# Mutating a nanobody against ZapA

The surface this nanobody covers on cell division protein ZapA from Flavobacteriales is mostly helical, with a neighbouring patch of strand. Acidic side chains run along the helical part, mixed with arginines and small alanines.

Target sequence: METIRLNIAGREYPLRAPASEVENLRRAAATINDQFDAFKAQFNAEDPVDLLAMTALHLATRGQPKDQDKAASTEHIPEATRERMAEISTHLKHLLEV

Starting nanobody: QVQLQESGGGLVQPGGSLRLSCAASGFDIKYDYMSWVRQAPGEGREWVSSINSSGSFTWYADSVKGRFTIARDNVKNTLYLLMDSLKSDDTAVYYCAKTYSSYGDGPVEYWGQGTQVTVSS

All structures and binding effects here are computed, so they are plausible estimates rather than measurements. Numbering is sequential along each chain and follows no antibody scheme.

At the start, the binder's CDR1 loop lies along the target helix from E23 to D37, CDR2 covers target D34 to A41, and CDR3 reaches the target's strand residues N7 and E12. Each step mutates the parent sequence, meaning the best binder so far, and is judged against it.

## Step 1: W59K and Y100L

The predicted effect of W59K with Y100L on binding is neutral. In CDR2, W59 rests against target D37, whereas lysine finds no lasting partner. In CDR3, L100 keeps the backbone hydrogen bond to target N7 and replaces tyrosine's hydrogen bond to E12 with packing. Among other shifts, binder S102 gains a hydrogen bond to D37, so gains may offset losses. Neither mutation is kept.

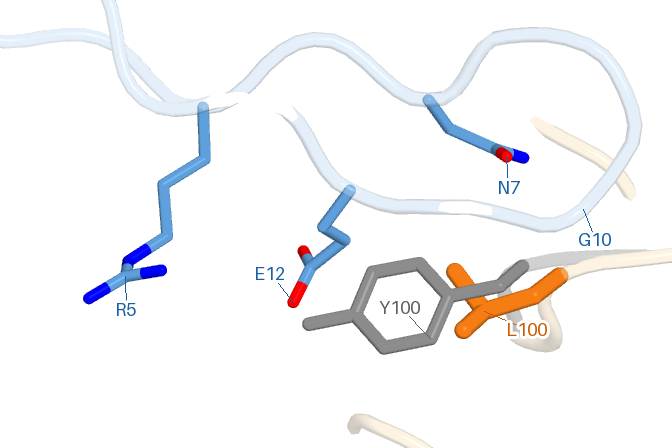
Y100L beside target R5, N7, G10 and E12, with the old side chain gray, the new one orange and target residues blue. Throughout, dashed lines are the polar contacts of just the one model drawn; the description keeps to bonds found in a majority of the models.

## Step 2: S53N and S54Y

The S53N/S54Y variant loses predicted affinity. Both CDR2 serines hydrogen-bond to target D34 in the parent sequence, and the variant cannot be placed reliably. Larger side chains may crowd the aspartate, though neither mutation can be blamed individually. Both serines stay.

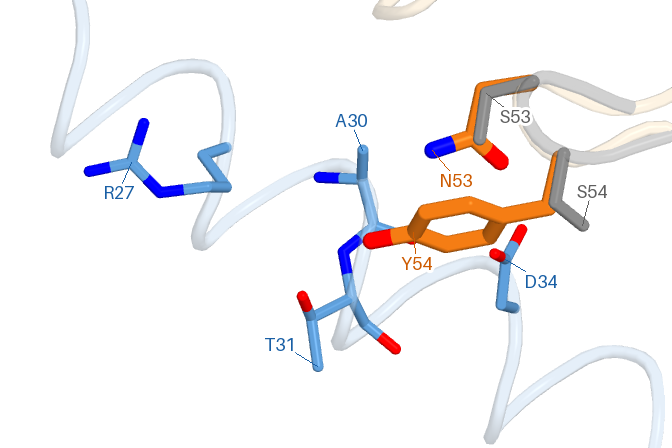
S53N and S54Y laid onto the parent pose, with target R27, A30, T31 and D34.

## Step 3: D32G

D32G is expected to leave the nanobody less able to bind. It removes a CDR1 salt bridge to target R26, and no dependable binding arrangement emerges. The lost charge pair is a likely cause, and glycine may also loosen the loop. D32 stays.

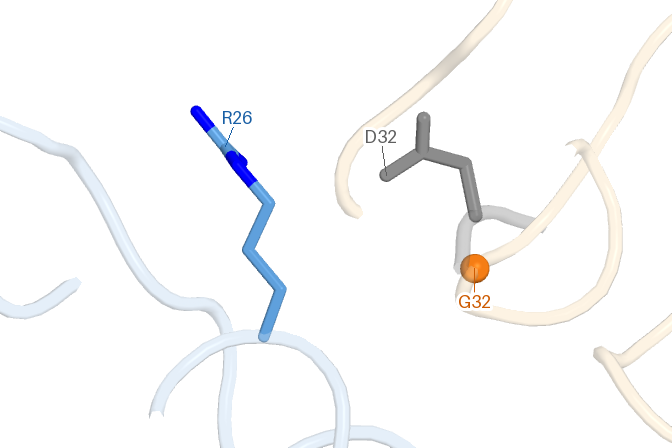
D32G beside target R26.

## Step 4: F57V

The computed effect of F57V on binding is positive. The CDR2 phenylalanine lies across target D37, A38 and A41, while valine touches only D37. Binder N52 also loses its hydrogen bond to target D34. These losses do not explain the gain, though a compact side chain may sit more easily against the helix. F57V enters the parent sequence.

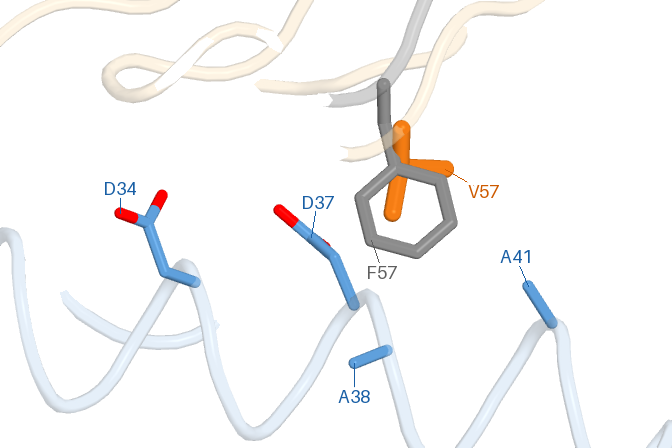
F57V with target D34, D37, A38 and A41.

## Step 5: V57Y

The V57Y variant is predicted to lose affinity. Tyrosine regains the reach to target A38 and A41, and binder D28 gains a backbone hydrogen bond to target R26. Yet both aromatic residues now trail valine, suggesting that a ring here costs more than its added contact returns. V57 stays.

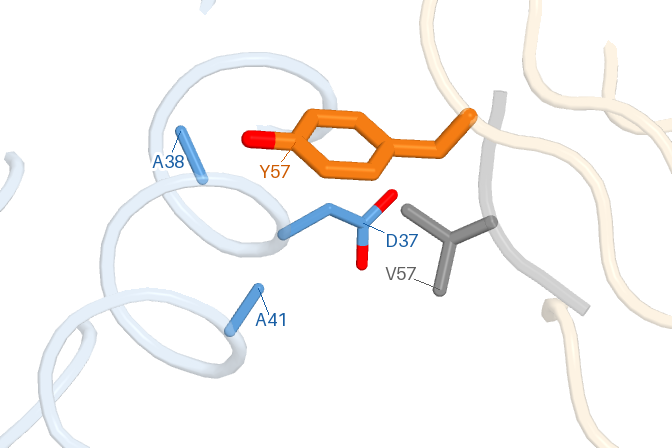
V57Y with target D37, A38 and A41.

## Step 6: N52S

N52S leaves the modelled nanobody less able to bind. Asparagine and serine alike only graze target D34 and D37, so the contacts offer no explanation. The asparagine may help shape CDR2, and it is retained.

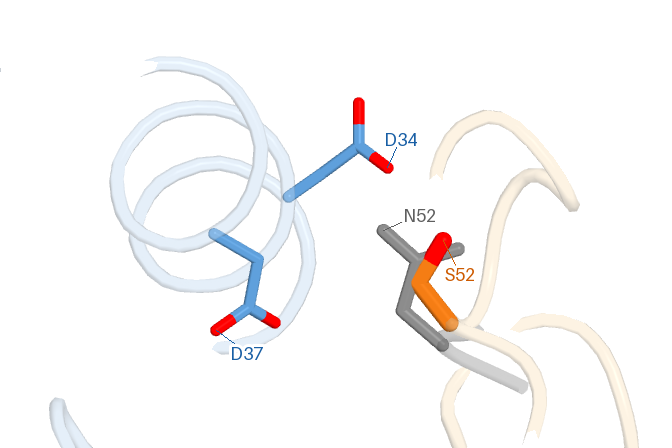
N52S near target D34 and D37.

## Step 7: Y31R and Y33K

The predicted effect of Y31R with Y33K is strongly negative. In CDR1, Y31 hydrogen-bonds to target E23 and lies against E23, R26, R27 and A30. Binder Y33 covers target N33 and D37 and hydrogen-bonds to the latter. The variant has no reliable placement. Flexible cations probably cannot replace these broad rings, even with acids nearby. Both mutations are dropped.

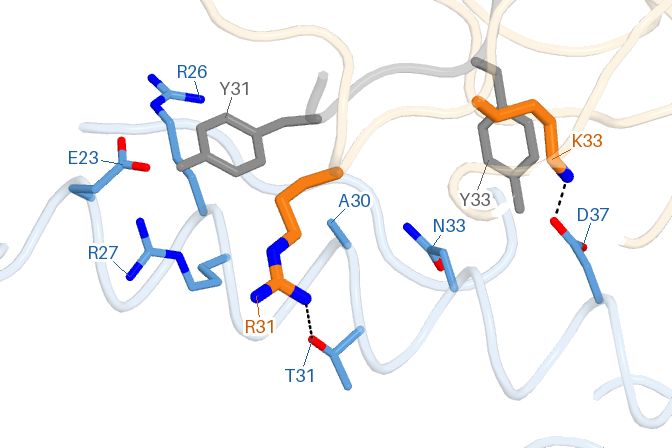
Y31R and Y33K with target E23, R26, R27, A30, T31, N33 and D37.

## Step 8: S53D

The S53D variant loses a great deal of predicted affinity. The serine that hydrogen-bonds to target D34 becomes a carboxylate, and the binder's position becomes uncertain. Replacing a hydrogen-bond donor with a negative charge beside an aspartate plausibly turns attraction into repulsion. S53 stays.

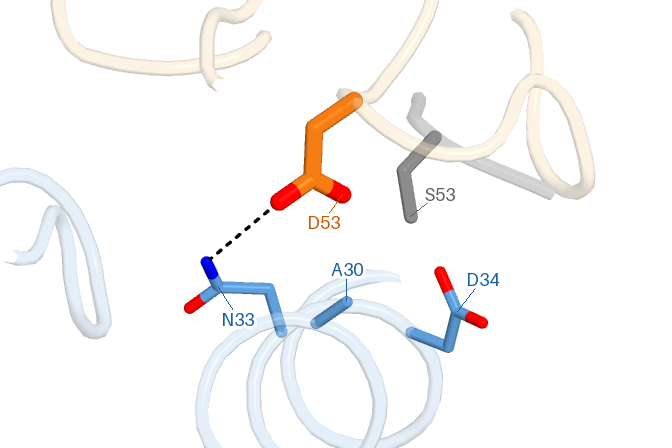
S53D with target A30, N33 and D34.

## Step 9: S54N and P107R

S54N with P107R is expected to leave the nanobody better able to bind. N54 preserves serine's hydrogen bond to target D34 and adds packing and a backbone hydrogen bond there. The backbone of binder S53 now bonds to D34 too. In CDR3, R107 forms a salt bridge with target E12, where proline had no stable contact. Both changes suit acidic partners, and either could supply the gain. Both enter the parent sequence.

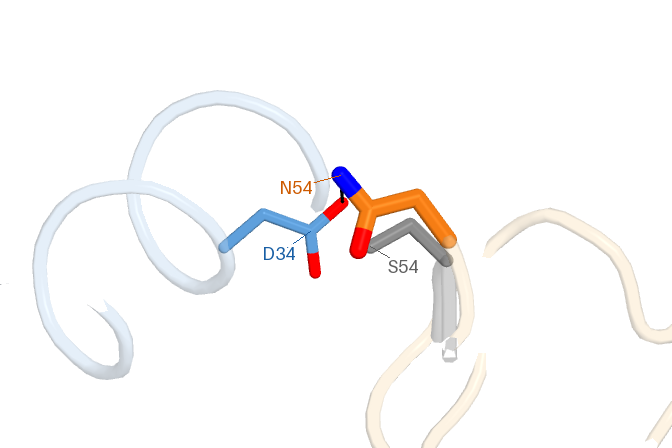
S54N beside target D34.

## Step 10: Y31P, Y33R and S53N

The modelled effect of Y31P, Y33R and S53N together is strongly negative. They remove both CDR1 rings from the target helix and the serine hydroxyl from target D34, and no trustworthy complex results. Proline may also distort the loop. This echoes steps 2 and 7 without isolating a cause, and the parent sequence stands.

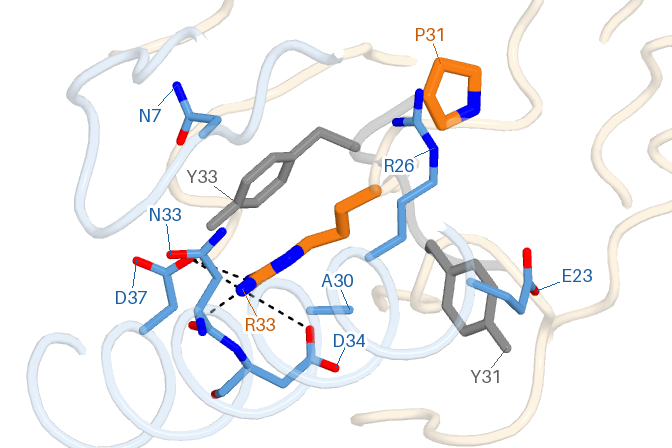
Y31P and Y33R with target N7, E23, R26, A30, N33, D34 and D37.

## Step 11: D28R, N52S and N54G

The D28R/N52S/N54G variant loses much of its computed affinity. Its placement is unresolved, so any explanation rests on the parent's contacts. Glycine removes the N54 side chain from target D34, arginine could repel target R26, which binder D28 only brushes, and N52S is already unfavorable alone. None is kept.

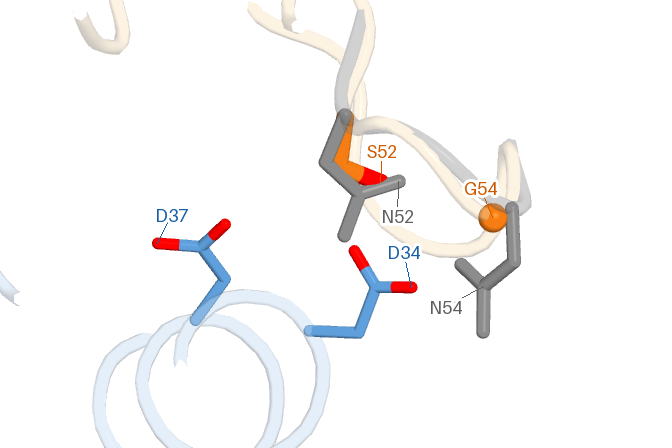
N54G and N52S laid onto the parent pose, with target D34 and D37.

## Step 12: S53F and W59H

S53F with W59H is predicted to leave the nanobody far less able to bind. In the parent sequence, S53 bonds to target D34 through both backbone and side chain, and W59 leans on target D37. The variant finds no convincing fit. Since W59 is replaced without net cost in step 1, a bulky ring at 53 is the likelier cause, though it is not tested alone. Both mutations are dropped.

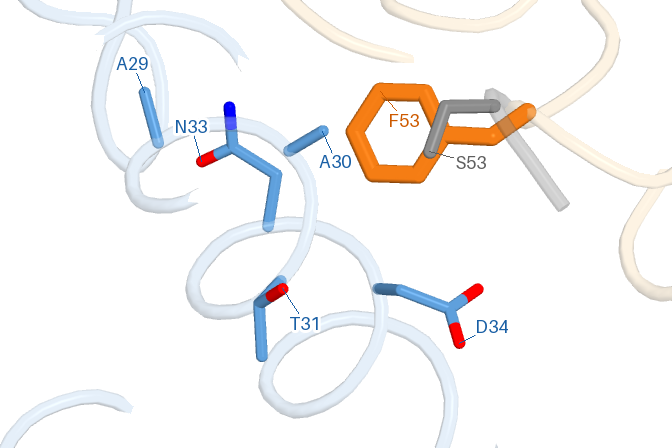
S53F with target A29, A30, T31, N33 and D34.

## Step 13: D28S, N52S and V57F

The computed effect of D28S, N52S and V57F together is strongly negative. S28 gains a backbone hydrogen bond to target R26, and S52 only skims target D34. F57 meets target A38 in place of valine's contact with D37, while binder N54 loses its packing and backbone bond to D34. The CDR2 mutations may be disturbing the hold on that aspartate, and steps 4 and 6 disfavor each separately. The parent sequence is unchanged.

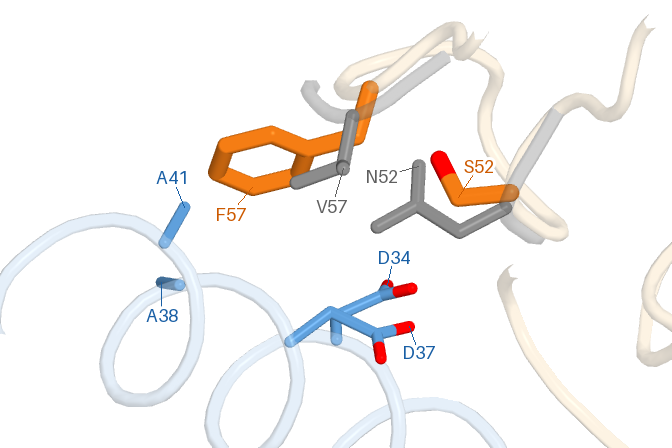
V57F and N52S with target D34, D37, A38 and A41.

## Step 14: Y33R, N54H and V57Y

The Y33R/N54H/V57Y variant suffers a large loss of predicted affinity. It replaces the tyrosine on target N33 and D37, the asparagine on D34 and the valine on D37, and its own contacts cannot be assigned with confidence. Only V57Y has been tried alone, so the cost cannot be apportioned. None is carried forward.

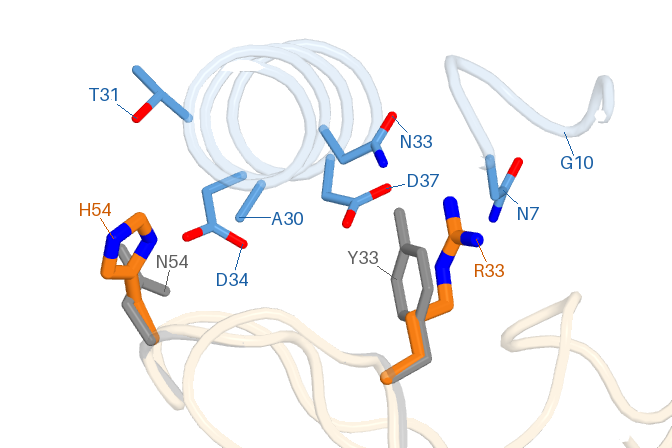
Y33R and N54H laid onto the parent pose, with target N7, G10, A30, T31, N33, D34 and D37.

## Step 15: D28P and Y31F

D28P with Y31F is expected to leave the nanobody about as able to bind as before. F31 loses the hydrogen bond to target E23 but still lies against E23, R26, R27 and A30. P28 gives up only a glancing contact with target R26. The ring at 31 therefore seems to matter more than its hydroxyl. The parent sequence stays as it is.

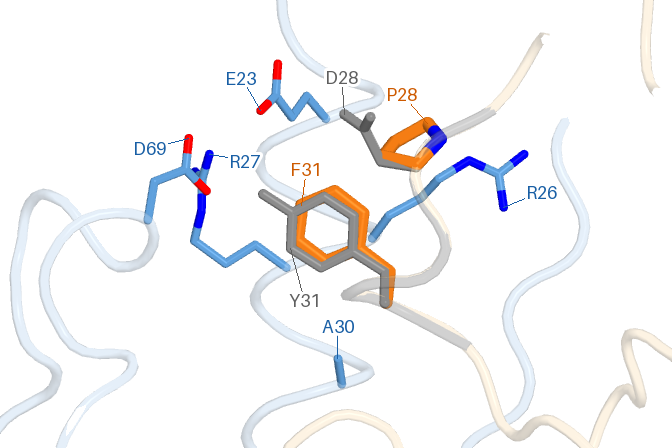
Y31F and D28P, with the old binder laid onto the new pose, near target E23, R26, R27, A30 and D69.

## Step 16: S101G, Y103G and G106A

The predicted effect of S101G, Y103G and G106A together is positive. Before and after, CDR3 position 101 only brushes target N7, and positions 103 and 106 have no persistent target contact. Binder Y100, however, gains packing against target R5. The mutations may let the loop settle differently on the strands, though none can be credited alone. All three are kept.

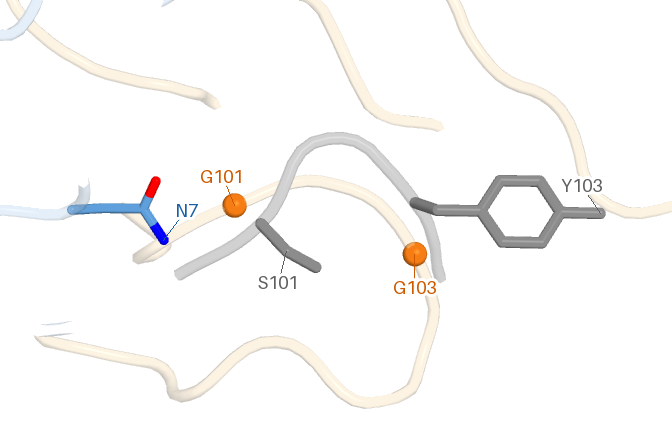
S101G and Y103G with target N7.

## The resulting design

The best design is the step 16 variant, carrying S54N, F57V, S101G, Y103G, G106A and P107R. It is predicted to bind far better than the starting nanobody, with moderate confidence in the modelled interface.

Final sequence: QVQLQESGGGLVQPGGSLRLSCAASGFDIKYDYMSWVRQAPGEGREWVSSINSNGSVTWYADSVKGRFTIARDNVKNTLYLLMDSLKSDDTAVYYCAKTYGSGGDARVEYWGQGTQVTVSS

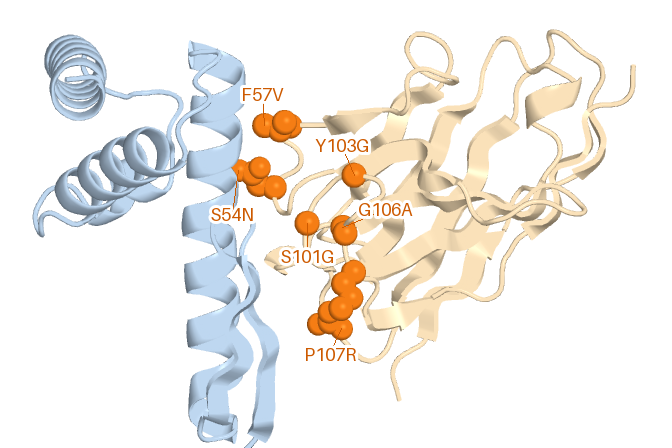
The whole final complex, with the target pale blue, the binder pale orange and side chains that differ from the start as orange spheres.

## What this target wants from a binder

Along the helix, the predictions favor aromatic rings at binder positions 31 and 33. Tyrosine or phenylalanine at 31 covers the target from E23 to A30, while Y33 both packs against and hydrogen-bonds to target D37. Binder D32 is preferred to glycine, although its initial salt bridge to target R26 is absent from the final interface.

Around target D34, they favor small, neutral hydrogen-bond donors, namely binder S53 and N54, with N52 retained nearby. Beside target D37, compact V57 does better than either aromatic residue tried, and binder W59 adds packing that may be replaceable.

On the strands, the favored design sets Y100 against target R5, N7 and E12 and pairs R107 with E12, with small residues at 101, 103 and 106. These CDR3 mutations, like S54N, are supported only in combination. Binder K98 and R107 remain close to the like charges of target R26 and R5, respectively.

The predictions argue against acid or bulk at 53, serine at 52, a ring at 57, and combinations that trade the CDR1 rings for lysine, arginine or proline. Acidic as much of this surface is, fit and well-placed hydrogen bonds appear to count for more than simply adding positive charge.